Target, a putative Se/S carrier protein-like domain-containing protein from Syntrophothermus (possibly just one domain of it): MEEVDWYVLFPNHHEGLRLYRKLQVHGISCTIAPTPRAVSCCCGISLVVPAEAVDEVKAVAETVQVKVEGIVPVAKRKQWKYRSS

Starting nanobody, numbered sequentially rather than by an antibody scheme: QVQLQESGGGLVQAGGSLRLSCAASGSLSSFNILGWYRQAPGKQRELVAVIFRGALDYADSVKGRFTISRDNAKNTVYLQMDSLRPEDTAVYYCNAYNFRGGRQRYWGQGTQVTVSS

Co-folded model of the target and the binder:
């Protein structure tokens, strides 16, 4: 129904790629994606993470000392209804 | 609360080895992230090694030389340091972090490691 993707926002692409690699090491699902235009931030790339991983992502970023500007929900594009679950 | 106590530091010549231990006053299984950090004079504290979700990760400067491990029965985290270099000289800190239920982070008091050439 109404679904959101969680976007992790960064001050620059180096911080974003660094966190991406660390999340991969620890088996946390994340996808590099363009920062949505609706989100006001300084970097054009973001990480999309599942809602259940948001706390883990925060903890990893803090632990590996990656700067995160924010983690925000962004509405998903509408999907074909027979494909949604 | 949980207390962490590091031990095993000291003076060692370059190329040598040390094993650091971090004893916890409570169960280590209650923590999500276990790690070792170090701080050299005039530098910021930096992550050295971490255990999270069953995976181990290391700072690039220590990969292949350092090994983090844990013994849940002894409530102890270890850092095996091999092929030590003078640039590894620092105070080493154990850290335990529970990012759920209050987001509790605990530090030990640190143990000095000095590597002479």
């Amino acid at each position: 129904m109404e679904e959101v993707d969680w976007y992790v926002l960064f001050p620059n692409h180096h911080e974003g790629l660094r966190l991406y690699r660390k999340l991969q090491v620890h088996g946390i699902s994340c996808t590099i994606a363009p920062t949505p235009r609706a989100v006001s931030c300084c970097c054009g790339i973001s990480l999309v993470v599942p809602a259940e991983a948001v706390d883990e992502v925060k903890a990893v970023a803090e632990t590996v000392q990656v700067k995160v500007e924010g983690i925000v929900p962004v509405a998903k594009r509408k999907q074909w209804k027979y494909r949604s679950s | 609360q949980v207390q962490l106590q590091e031990s095993g530091g000291g003076l060692v010549q370059a190329g040598g080895s040390l094993r650091l231990s971090c004893a916890a006053s409570g169960s280590l299984s209650s923590f999500n992230i276990l790690g070792w950090y170090r701080q050299a004079p005039g530098k910021q504290r930096e992550l050295v090694a971490v255990i999270f979700r069953g995976a181990l990760d290391y700072a690039d400067s220590v990969k292949g030389r350092f090994t983090i491990s844990r013994d849940n029965a002894k409530n102890t985290v270890y850092l095996q340091m091999d092929s030590l270099r003078p640039e590894d000289t620092a105070v080493y800190y154990c850290n335990a972090y529970n990012f759920r239920g209050g987001r509790q982070r605990y530090w030990g008091q640190g143990t000095q490691v000095t590597v002479s050439s």

The site on the target has two helical parts. One presents Lys22, Val25 and His26, followed by loop residues Gly27 and Ile28. The other presents acidic Asp55, Glu56 and Glu62 among Lys58, Ala59, Val60, Thr63 and Val64, with Gln65 in the loop beyond. The nanobody's CDR2 lies around His26, while CDR1, CDR3 and framework residues Tyr37, Arg45 and Leu47 meet the second part. Every structure and binding outcome here comes from computation, with nothing measured. Each round mutates the best nanobody so far, called the reference.

Round 1 makes R53M/A55S in CDR2. Arg53 forms a salt bridge with the target's Glu56, hydrogen-bonds to the backbone of His26 and Gly27, and lies against His26 and Ile28; Ala55 also touches His26. The variant is predicted to bind more weakly. Ser55 adds a hydrogen bond to His26, but Met53 merely rests on Glu56, and the binder's Phe52 and Tyr97 each lose a hydrogen bond. Removing arginine's charge and donors is the likely cost, though the mutations are not separated.

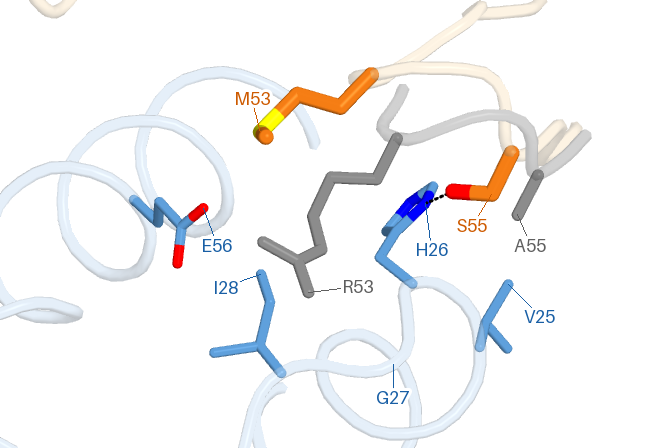
R53M/A55S near the target's His26, Gly27, Ile28 and Glu56, with old side chains gray, new ones orange and target residues blue. Here and below, any dashes link polar atoms that lie close in one sampled model; the text goes by what most predictions agree on, which may be fewer bonds.

Round 2 tries A55Y/D57W, replacing the alanine on the target's His26 and a CDR2 aspartate that pairs with Lys22 and touches Val25. Computed binding goes down. The nanobody adopts a different pose, with Tyr55 against the target's Ala38, Val39 and Val72 and bonded to the Pro73 backbone, and Trp57 against Val4 and Pro73. The original site may not accommodate both large rings.

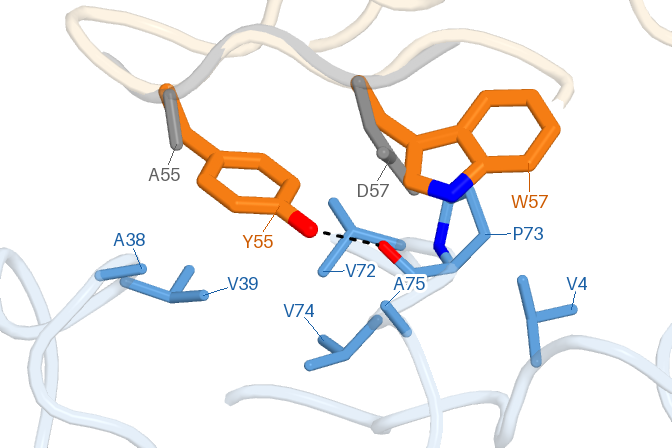
A55Y/D57W near the target's Val4, Ala38, Val39, Val72 and Pro73, with the old binder laid onto the new pose.

Round 3 tests F52V in CDR2. The phenylalanine contacts the target's His26, Ile28, Glu56 and Val60, and its backbone hydrogen-bonds to His26. Predicted affinity increases, and F52V enters the reference. Valine keeps only the His26 interactions, and Arg53 lets go of that histidine, but the binder's Ile33 now reaches Val60 and the backbone of its Ala55 bonds to His26. A smaller side chain seems to let its neighbors settle closer.

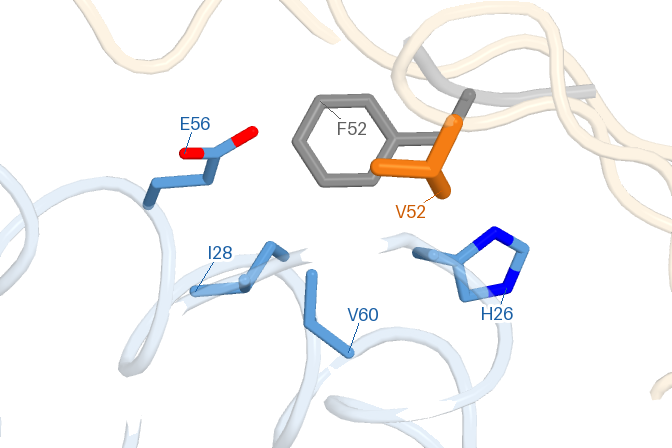
F52V beside the target's His26, Ile28, Glu56 and Val60.

Round 4 combines I33T/A55L. Ile33 in CDR1 covers the target's Ala59 and Val60, while Ala55 touches His26 and bonds to it through the backbone. The pair is predicted to be strongly deleterious. No reliable pose emerges, so contacts cannot assign blame, although a shorter, polar threonine is plausibly a poor cover for two nonpolar residues.

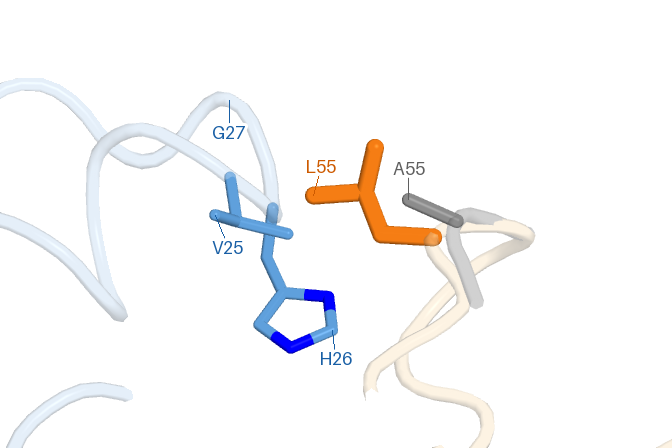
A55L near the target's Val25, His26 and Gly27, with the variant laid onto the reference pose.

Round 5 makes F99Y in CDR3, where the ring lies across the target's Asp55, Glu56 and Ala59. The mutation is predicted to be neutral, and the reference keeps Phe99. Tyrosine preserves this packing and adds a hydrogen bond to Glu56, which may only repay the cost of taking those polar groups away from water.

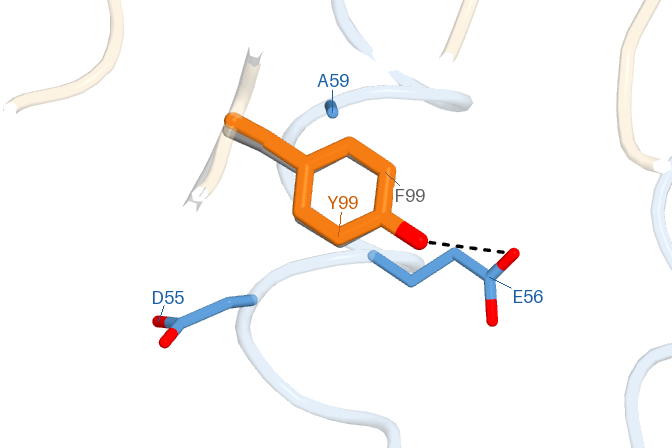
F99Y against the target's Asp55, Glu56 and Ala59.

Round 6 tries I33T/Y97S. Ile33 sits on the target's Ala59 and Val60, and Tyr97 in CDR3 touches Ala59 and hydrogen-bonds to Glu62. Computed binding goes down sharply, and the complex cannot be modelled with confidence. Both replacements shrink side chains over Ala59, probably leaving it poorly covered. I33T is shared with round 4, which makes it suspect without isolating it.

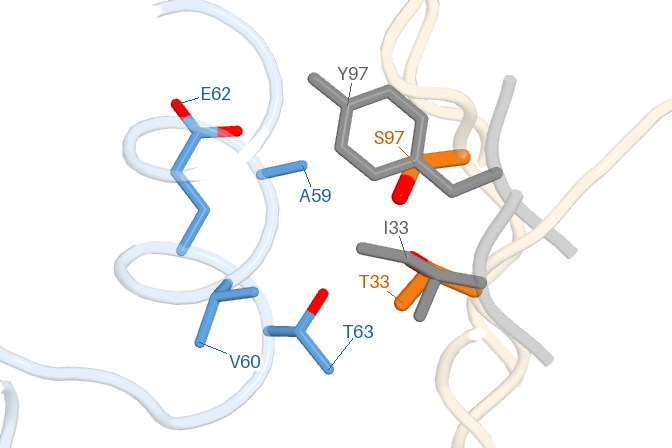
I33T/Y97S near the target's Ala59, Val60, Glu62 and Thr63.

Round 7 tests F99N, exchanging the ring on the target's Asp55, Glu56 and Ala59 for a small amide. The variant is predicted to bind much more weakly and has no dependable pose. Since tyrosine is tolerated, this position probably needs a broad face to lay on the helix, which asparagine lacks.

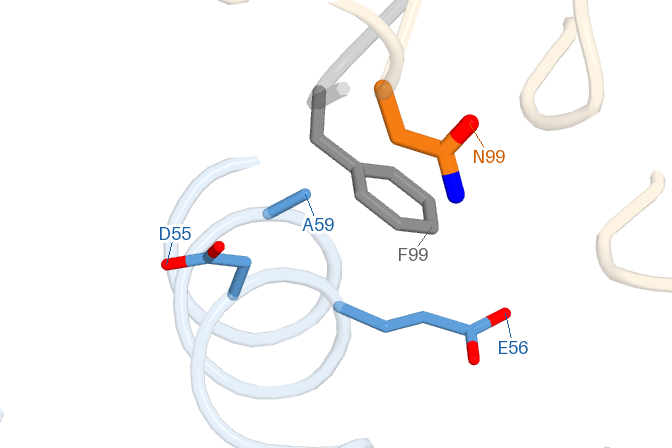
F99N near the target's Asp55, Glu56 and Ala59.

Round 8 makes R53Y/F99S. Arg53 pairs with the target's Glu56, bonds to the Gly27 backbone and touches Ile28, while Phe99 spans Asp55, Glu56 and Ala59. Predicted affinity decreases greatly, with no trustworthy placement of the nanobody. Both binder residues flanking Glu56 change at once, and losing either the charge or the ring could be responsible.

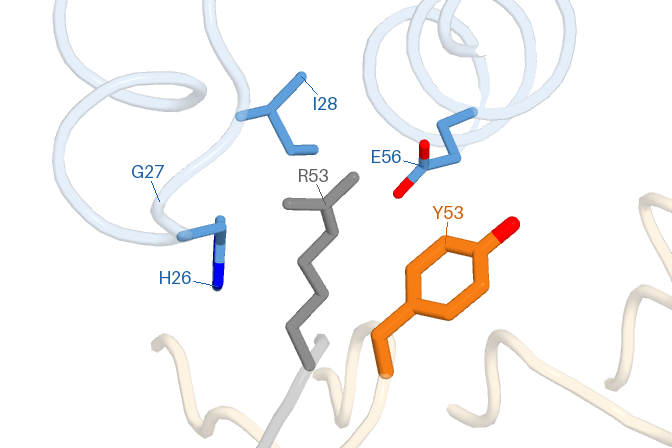
R53Y near the target's His26, Gly27, Ile28 and Glu56.

Round 9 tries V52Y, at the valine that touches the target's His26 and bonds to it through the backbone. The mutation is predicted to impair binding. Tyrosine keeps those interactions, reaches Val60 and hydrogen-bonds to Glu56. However, the Ile33 contact with Val60 and the Ala55 bond to His26, both gained with valine, disappear, as does Arg53's contact with Ile28. The ring appears to make its contacts at its neighbors' expense.

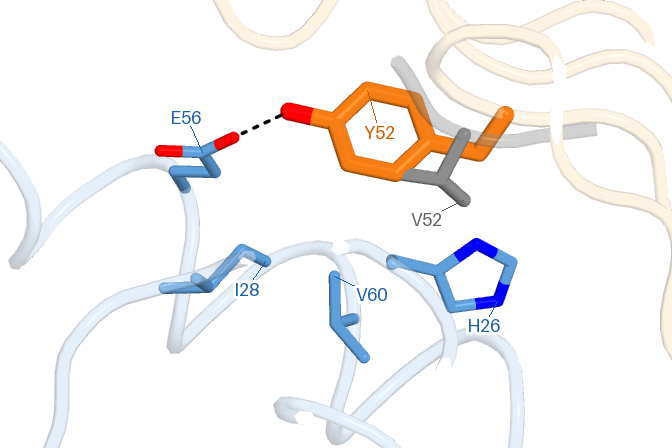
V52Y beside the target's His26, Ile28, Glu56 and Val60.

Round 10 tests D57W alone, replacing the aspartate that pairs with the target's Lys22 and rests on Val25. Computed binding goes down steeply, and no convincing pose is found. Tryptophan cannot form the salt bridge and is far bulkier, so either charge or size could account for this.

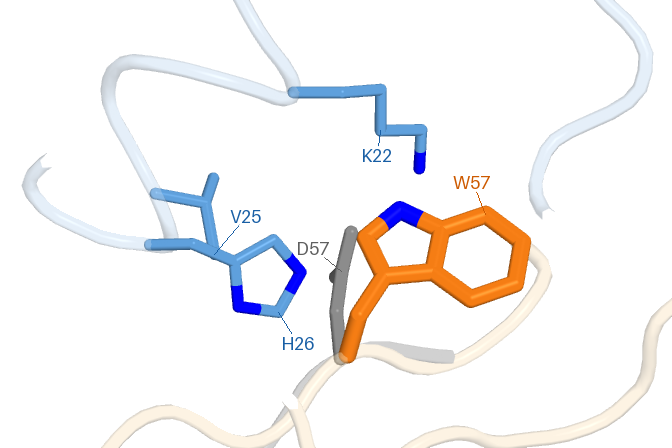
D57W near the target's Lys22, Val25 and His26, with the variant laid onto the reference pose.

Round 11 combines V52M/Y58F in CDR2. Val52 lies against the target's His26 with a backbone hydrogen bond, and the binder's Tyr58 only grazes Lys22. The variant is predicted to bind more weakly. Phe58 stays peripheral, while Met52 touches His26 and Val60 but loses the backbone bond. The binder's Asp57 gains a bond to His26, yet Ile33 leaves Val60, Ala55 loses its bond to His26 and Arg53 its bond to Gly27. The resemblance to round 9 suggests crowding at position 52, though Y58F may contribute.

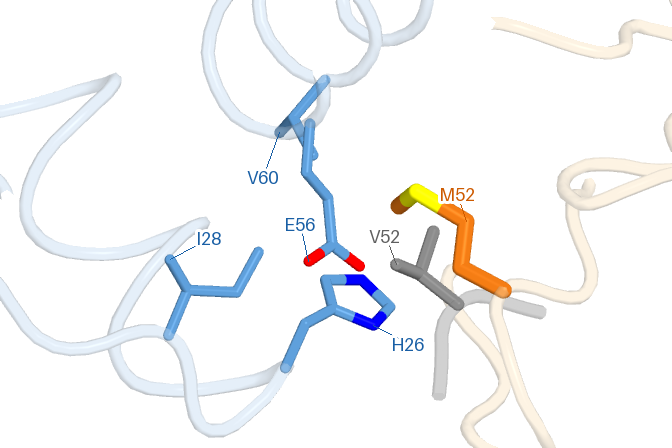
V52M beside the target's His26, Ile28, Glu56 and Val60.

Round 12 makes D57Q, again at the aspartate facing the target's Lys22 and Val25. It is predicted to be strongly deleterious, leaving the pose uncertain. Glutamine is polar and only a little longer, but uncharged. Together with D57W, this points to the salt bridge as what position 57 most likely supplies.

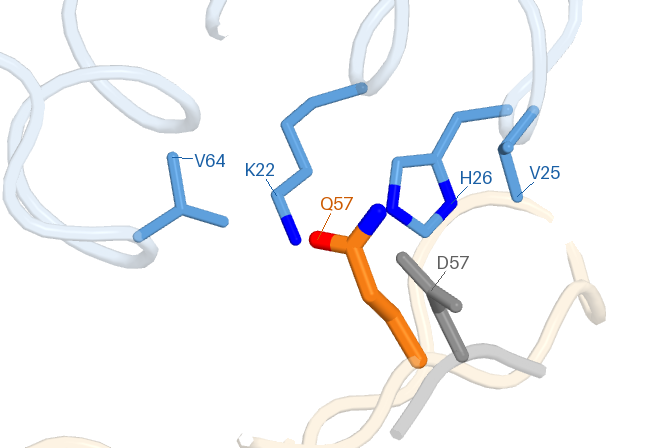
D57Q near the target's Lys22, Val25, His26 and Val64.

Round 13 tests R53L at the arginine that engages the target's Gly27 backbone, Ile28 and Glu56. Predicted affinity decreases sharply, and no reliable complex results. Leucine could pack on Ile28 but can neither donate a side-chain hydrogen bond nor pair with Glu56, so arginine's charged tip probably matters more than its hydrocarbon stem.

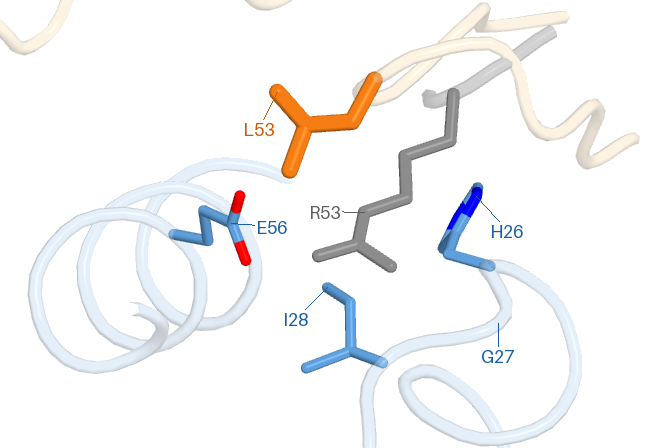
R53L near the target's His26, Gly27, Ile28 and Glu56.

Round 14 tries Y97K/R103I in CDR3. Tyr97 touches the target's Ala59 and hydrogen-bonds to Glu62, with which Arg103 forms a salt bridge in the reference. The variant is predicted to bind more tightly and becomes the reference. Lys97 takes over the salt bridge and hydrogen-bonds to Thr63, Ile103 packs on Asp55, Lys58 and Ala59, and the binder's Arg105 adds packing on Glu62. Moving the charge seems to free position 103 to cover the helix, but neither mutation is tested alone.

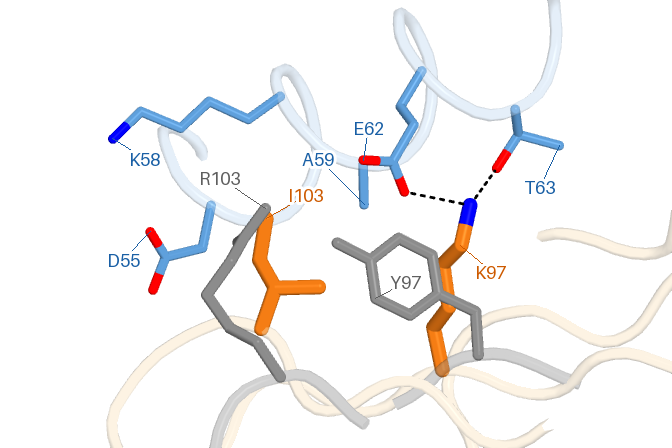
Y97K/R103I along the target's Asp55, Lys58, Ala59, Glu62 and Thr63.

Round 15 makes R53T/F99W, changing the arginine on the target's Gly27, Ile28 and Glu56 and the ring on Asp55, Glu56 and Ala59. Computed binding goes down by a large margin. Trp99 retains the ring's contacts, whereas Thr53 scarcely reaches Glu56. The binder's Ala55 also loses its bond to His26, and Asp57 leaves Val25. Given round 13, the missing arginine is the likelier cause, and tryptophan's own effect remains unknown.

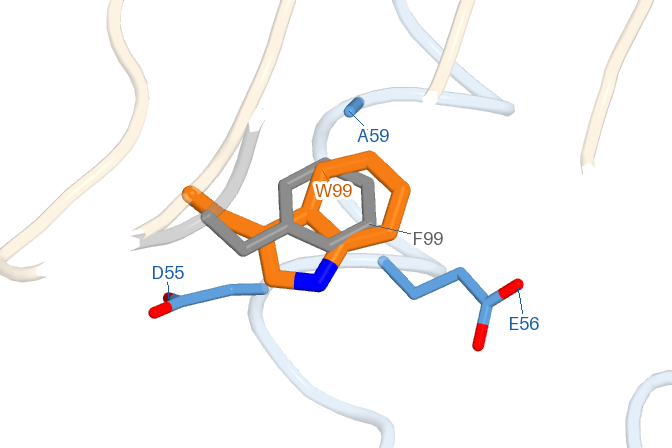
F99W against the target's Asp55, Glu56 and Ala59.

Round 16 tests I33M at the CDR1 isoleucine over the target's Ala59 and Val60. It is predicted to impair binding. Methionine keeps both contacts and extends to Thr63, to which the binder's Tyr37 gains a hydrogen bond. Meanwhile Arg45 loses its backbone bond to Gln65, Leu47 leaves Val64, and Lys97 no longer pairs with Glu62. The longer chain may shift the framework against the end of the helix.

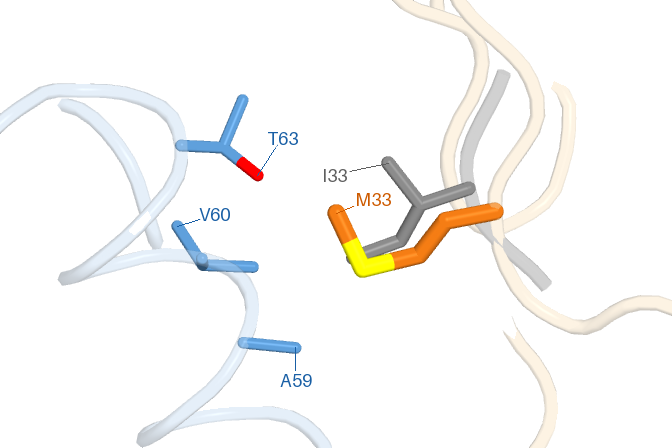
I33M against the target's Ala59, Val60 and Thr63.

Round 17 makes V50H in CDR2, where valine rests on the target's Thr63. Predicted affinity decreases greatly. Histidine still touches Thr63 and adds packing and a hydrogen bond with His26, so the contacts do not explain the drop. One possibility is the cost of burying a larger, polar ring between the helices.

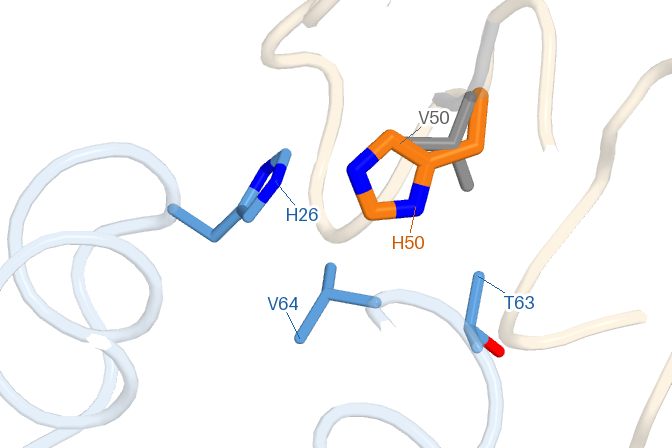
V50H among the target's His26, Thr63 and Val64.

Round 18 combines F31L/A55I. Phe31 in CDR1 has no persistent target contact, and Ala55 touches the target's His26 and bonds to it through the backbone. The pair is predicted to be beneficial and is carried into the reference. Leu31 likewise makes no steady contact, while Ile55 keeps the His26 interactions and extends onto Val25; the binder's Lys97 also gains packing on Ala59. Added nonpolar coverage by Ile55 is a plausible reason, but an indirect effect of F31L is possible, and the similar leucine did not help when paired with I33T.

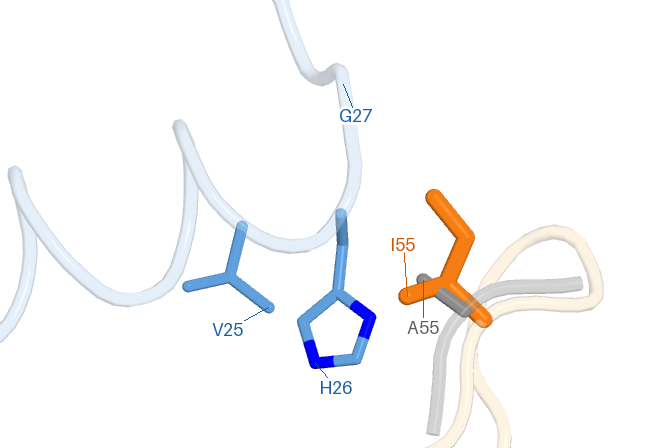
A55I beside the target's Val25, His26 and Gly27.

Round 19 tries V52F/I103S. Val52 bonds to the target's His26 through its backbone and now touches both His26 and Val60, while Ile103 lies on Lys58 and Ala59. The variant is predicted to bind much more weakly, with no well-defined pose. Restoring the ring reverses round 3, and serine probably gives up packing on the helix, so both may contribute.

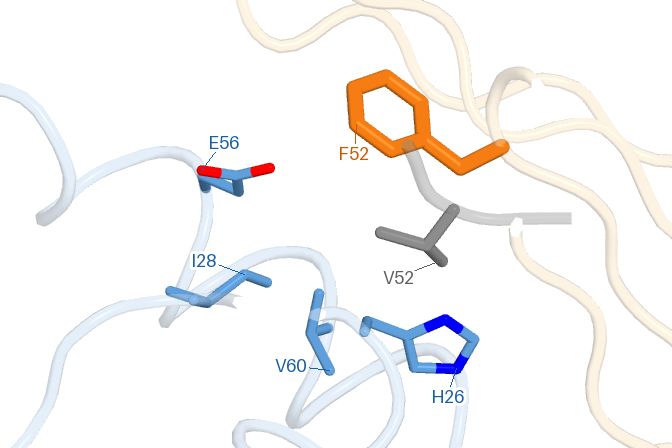
V52F near the target's His26, Ile28, Glu56 and Val60, with the variant laid onto the reference pose.

The best design overall is the reference from round 18, carrying F31L/F52V/A55I/Y97K/R103I. It is predicted to bind far more tightly than the starting nanobody, and its interface is modelled with confidence. In that model Lys97 touches the target's Ala59 and bonds to Thr63, leaving the Glu62 salt bridge to Arg105.

Final nanobody: QVQLQESGGGLVQAGGSLRLSCAASGSLSSLNILGWYRQAPGKQRELVAVIVRGILDYADSVKGRFTISRDNAKNTVYLQMDSLRPEDTAVYYCNAKNFRGGIQRYWGQGTQVTVSS

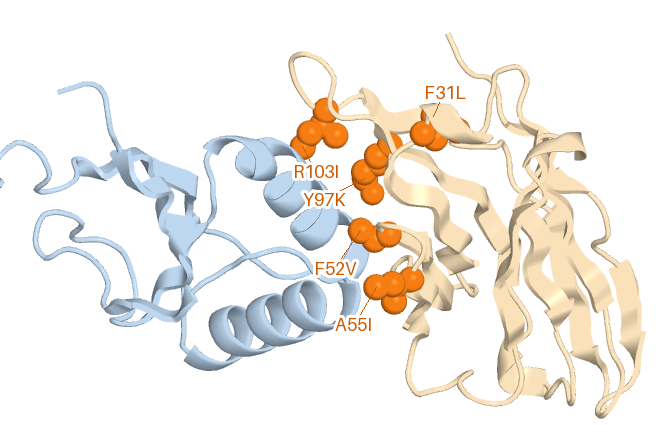
The whole final complex, with the target pale blue, the binder pale orange and side chains that differ from the start as orange spheres.

For this target, the predictions favor complementary charges around compact nonpolar packing. The binder's Arg53 should stay opposite Glu56 and the Gly27 backbone, and Asp57 opposite Lys22, since every variant lacking either has lower computed binding. A basic CDR3 residue serves Glu62 in both the starting and final designs. The surface formed by the target's Val25, His26, Ala59, Val60 and Thr63 suits branched aliphatic side chains: Ile33, Val50, Val52 and probably Ile55. Position 99 favors phenylalanine or tyrosine across Asp55, Glu56 and Ala59, and Lys97 and Ile103 are supported as a pair. Framework residues Tyr37, Arg45 and Leu47, never mutated here, hold the target's Thr63 to Gln65 and are sensible to retain.

The predictions disfavor neutralizing positions 53 or 57, enlarging 33, 50 or 52, and putting small polar residues at 99 or, less certainly, 33. An extra hydrogen bond is weak grounds for a mutation here, as Tyr99, Tyr52 and His50 each add one without raising predicted affinity.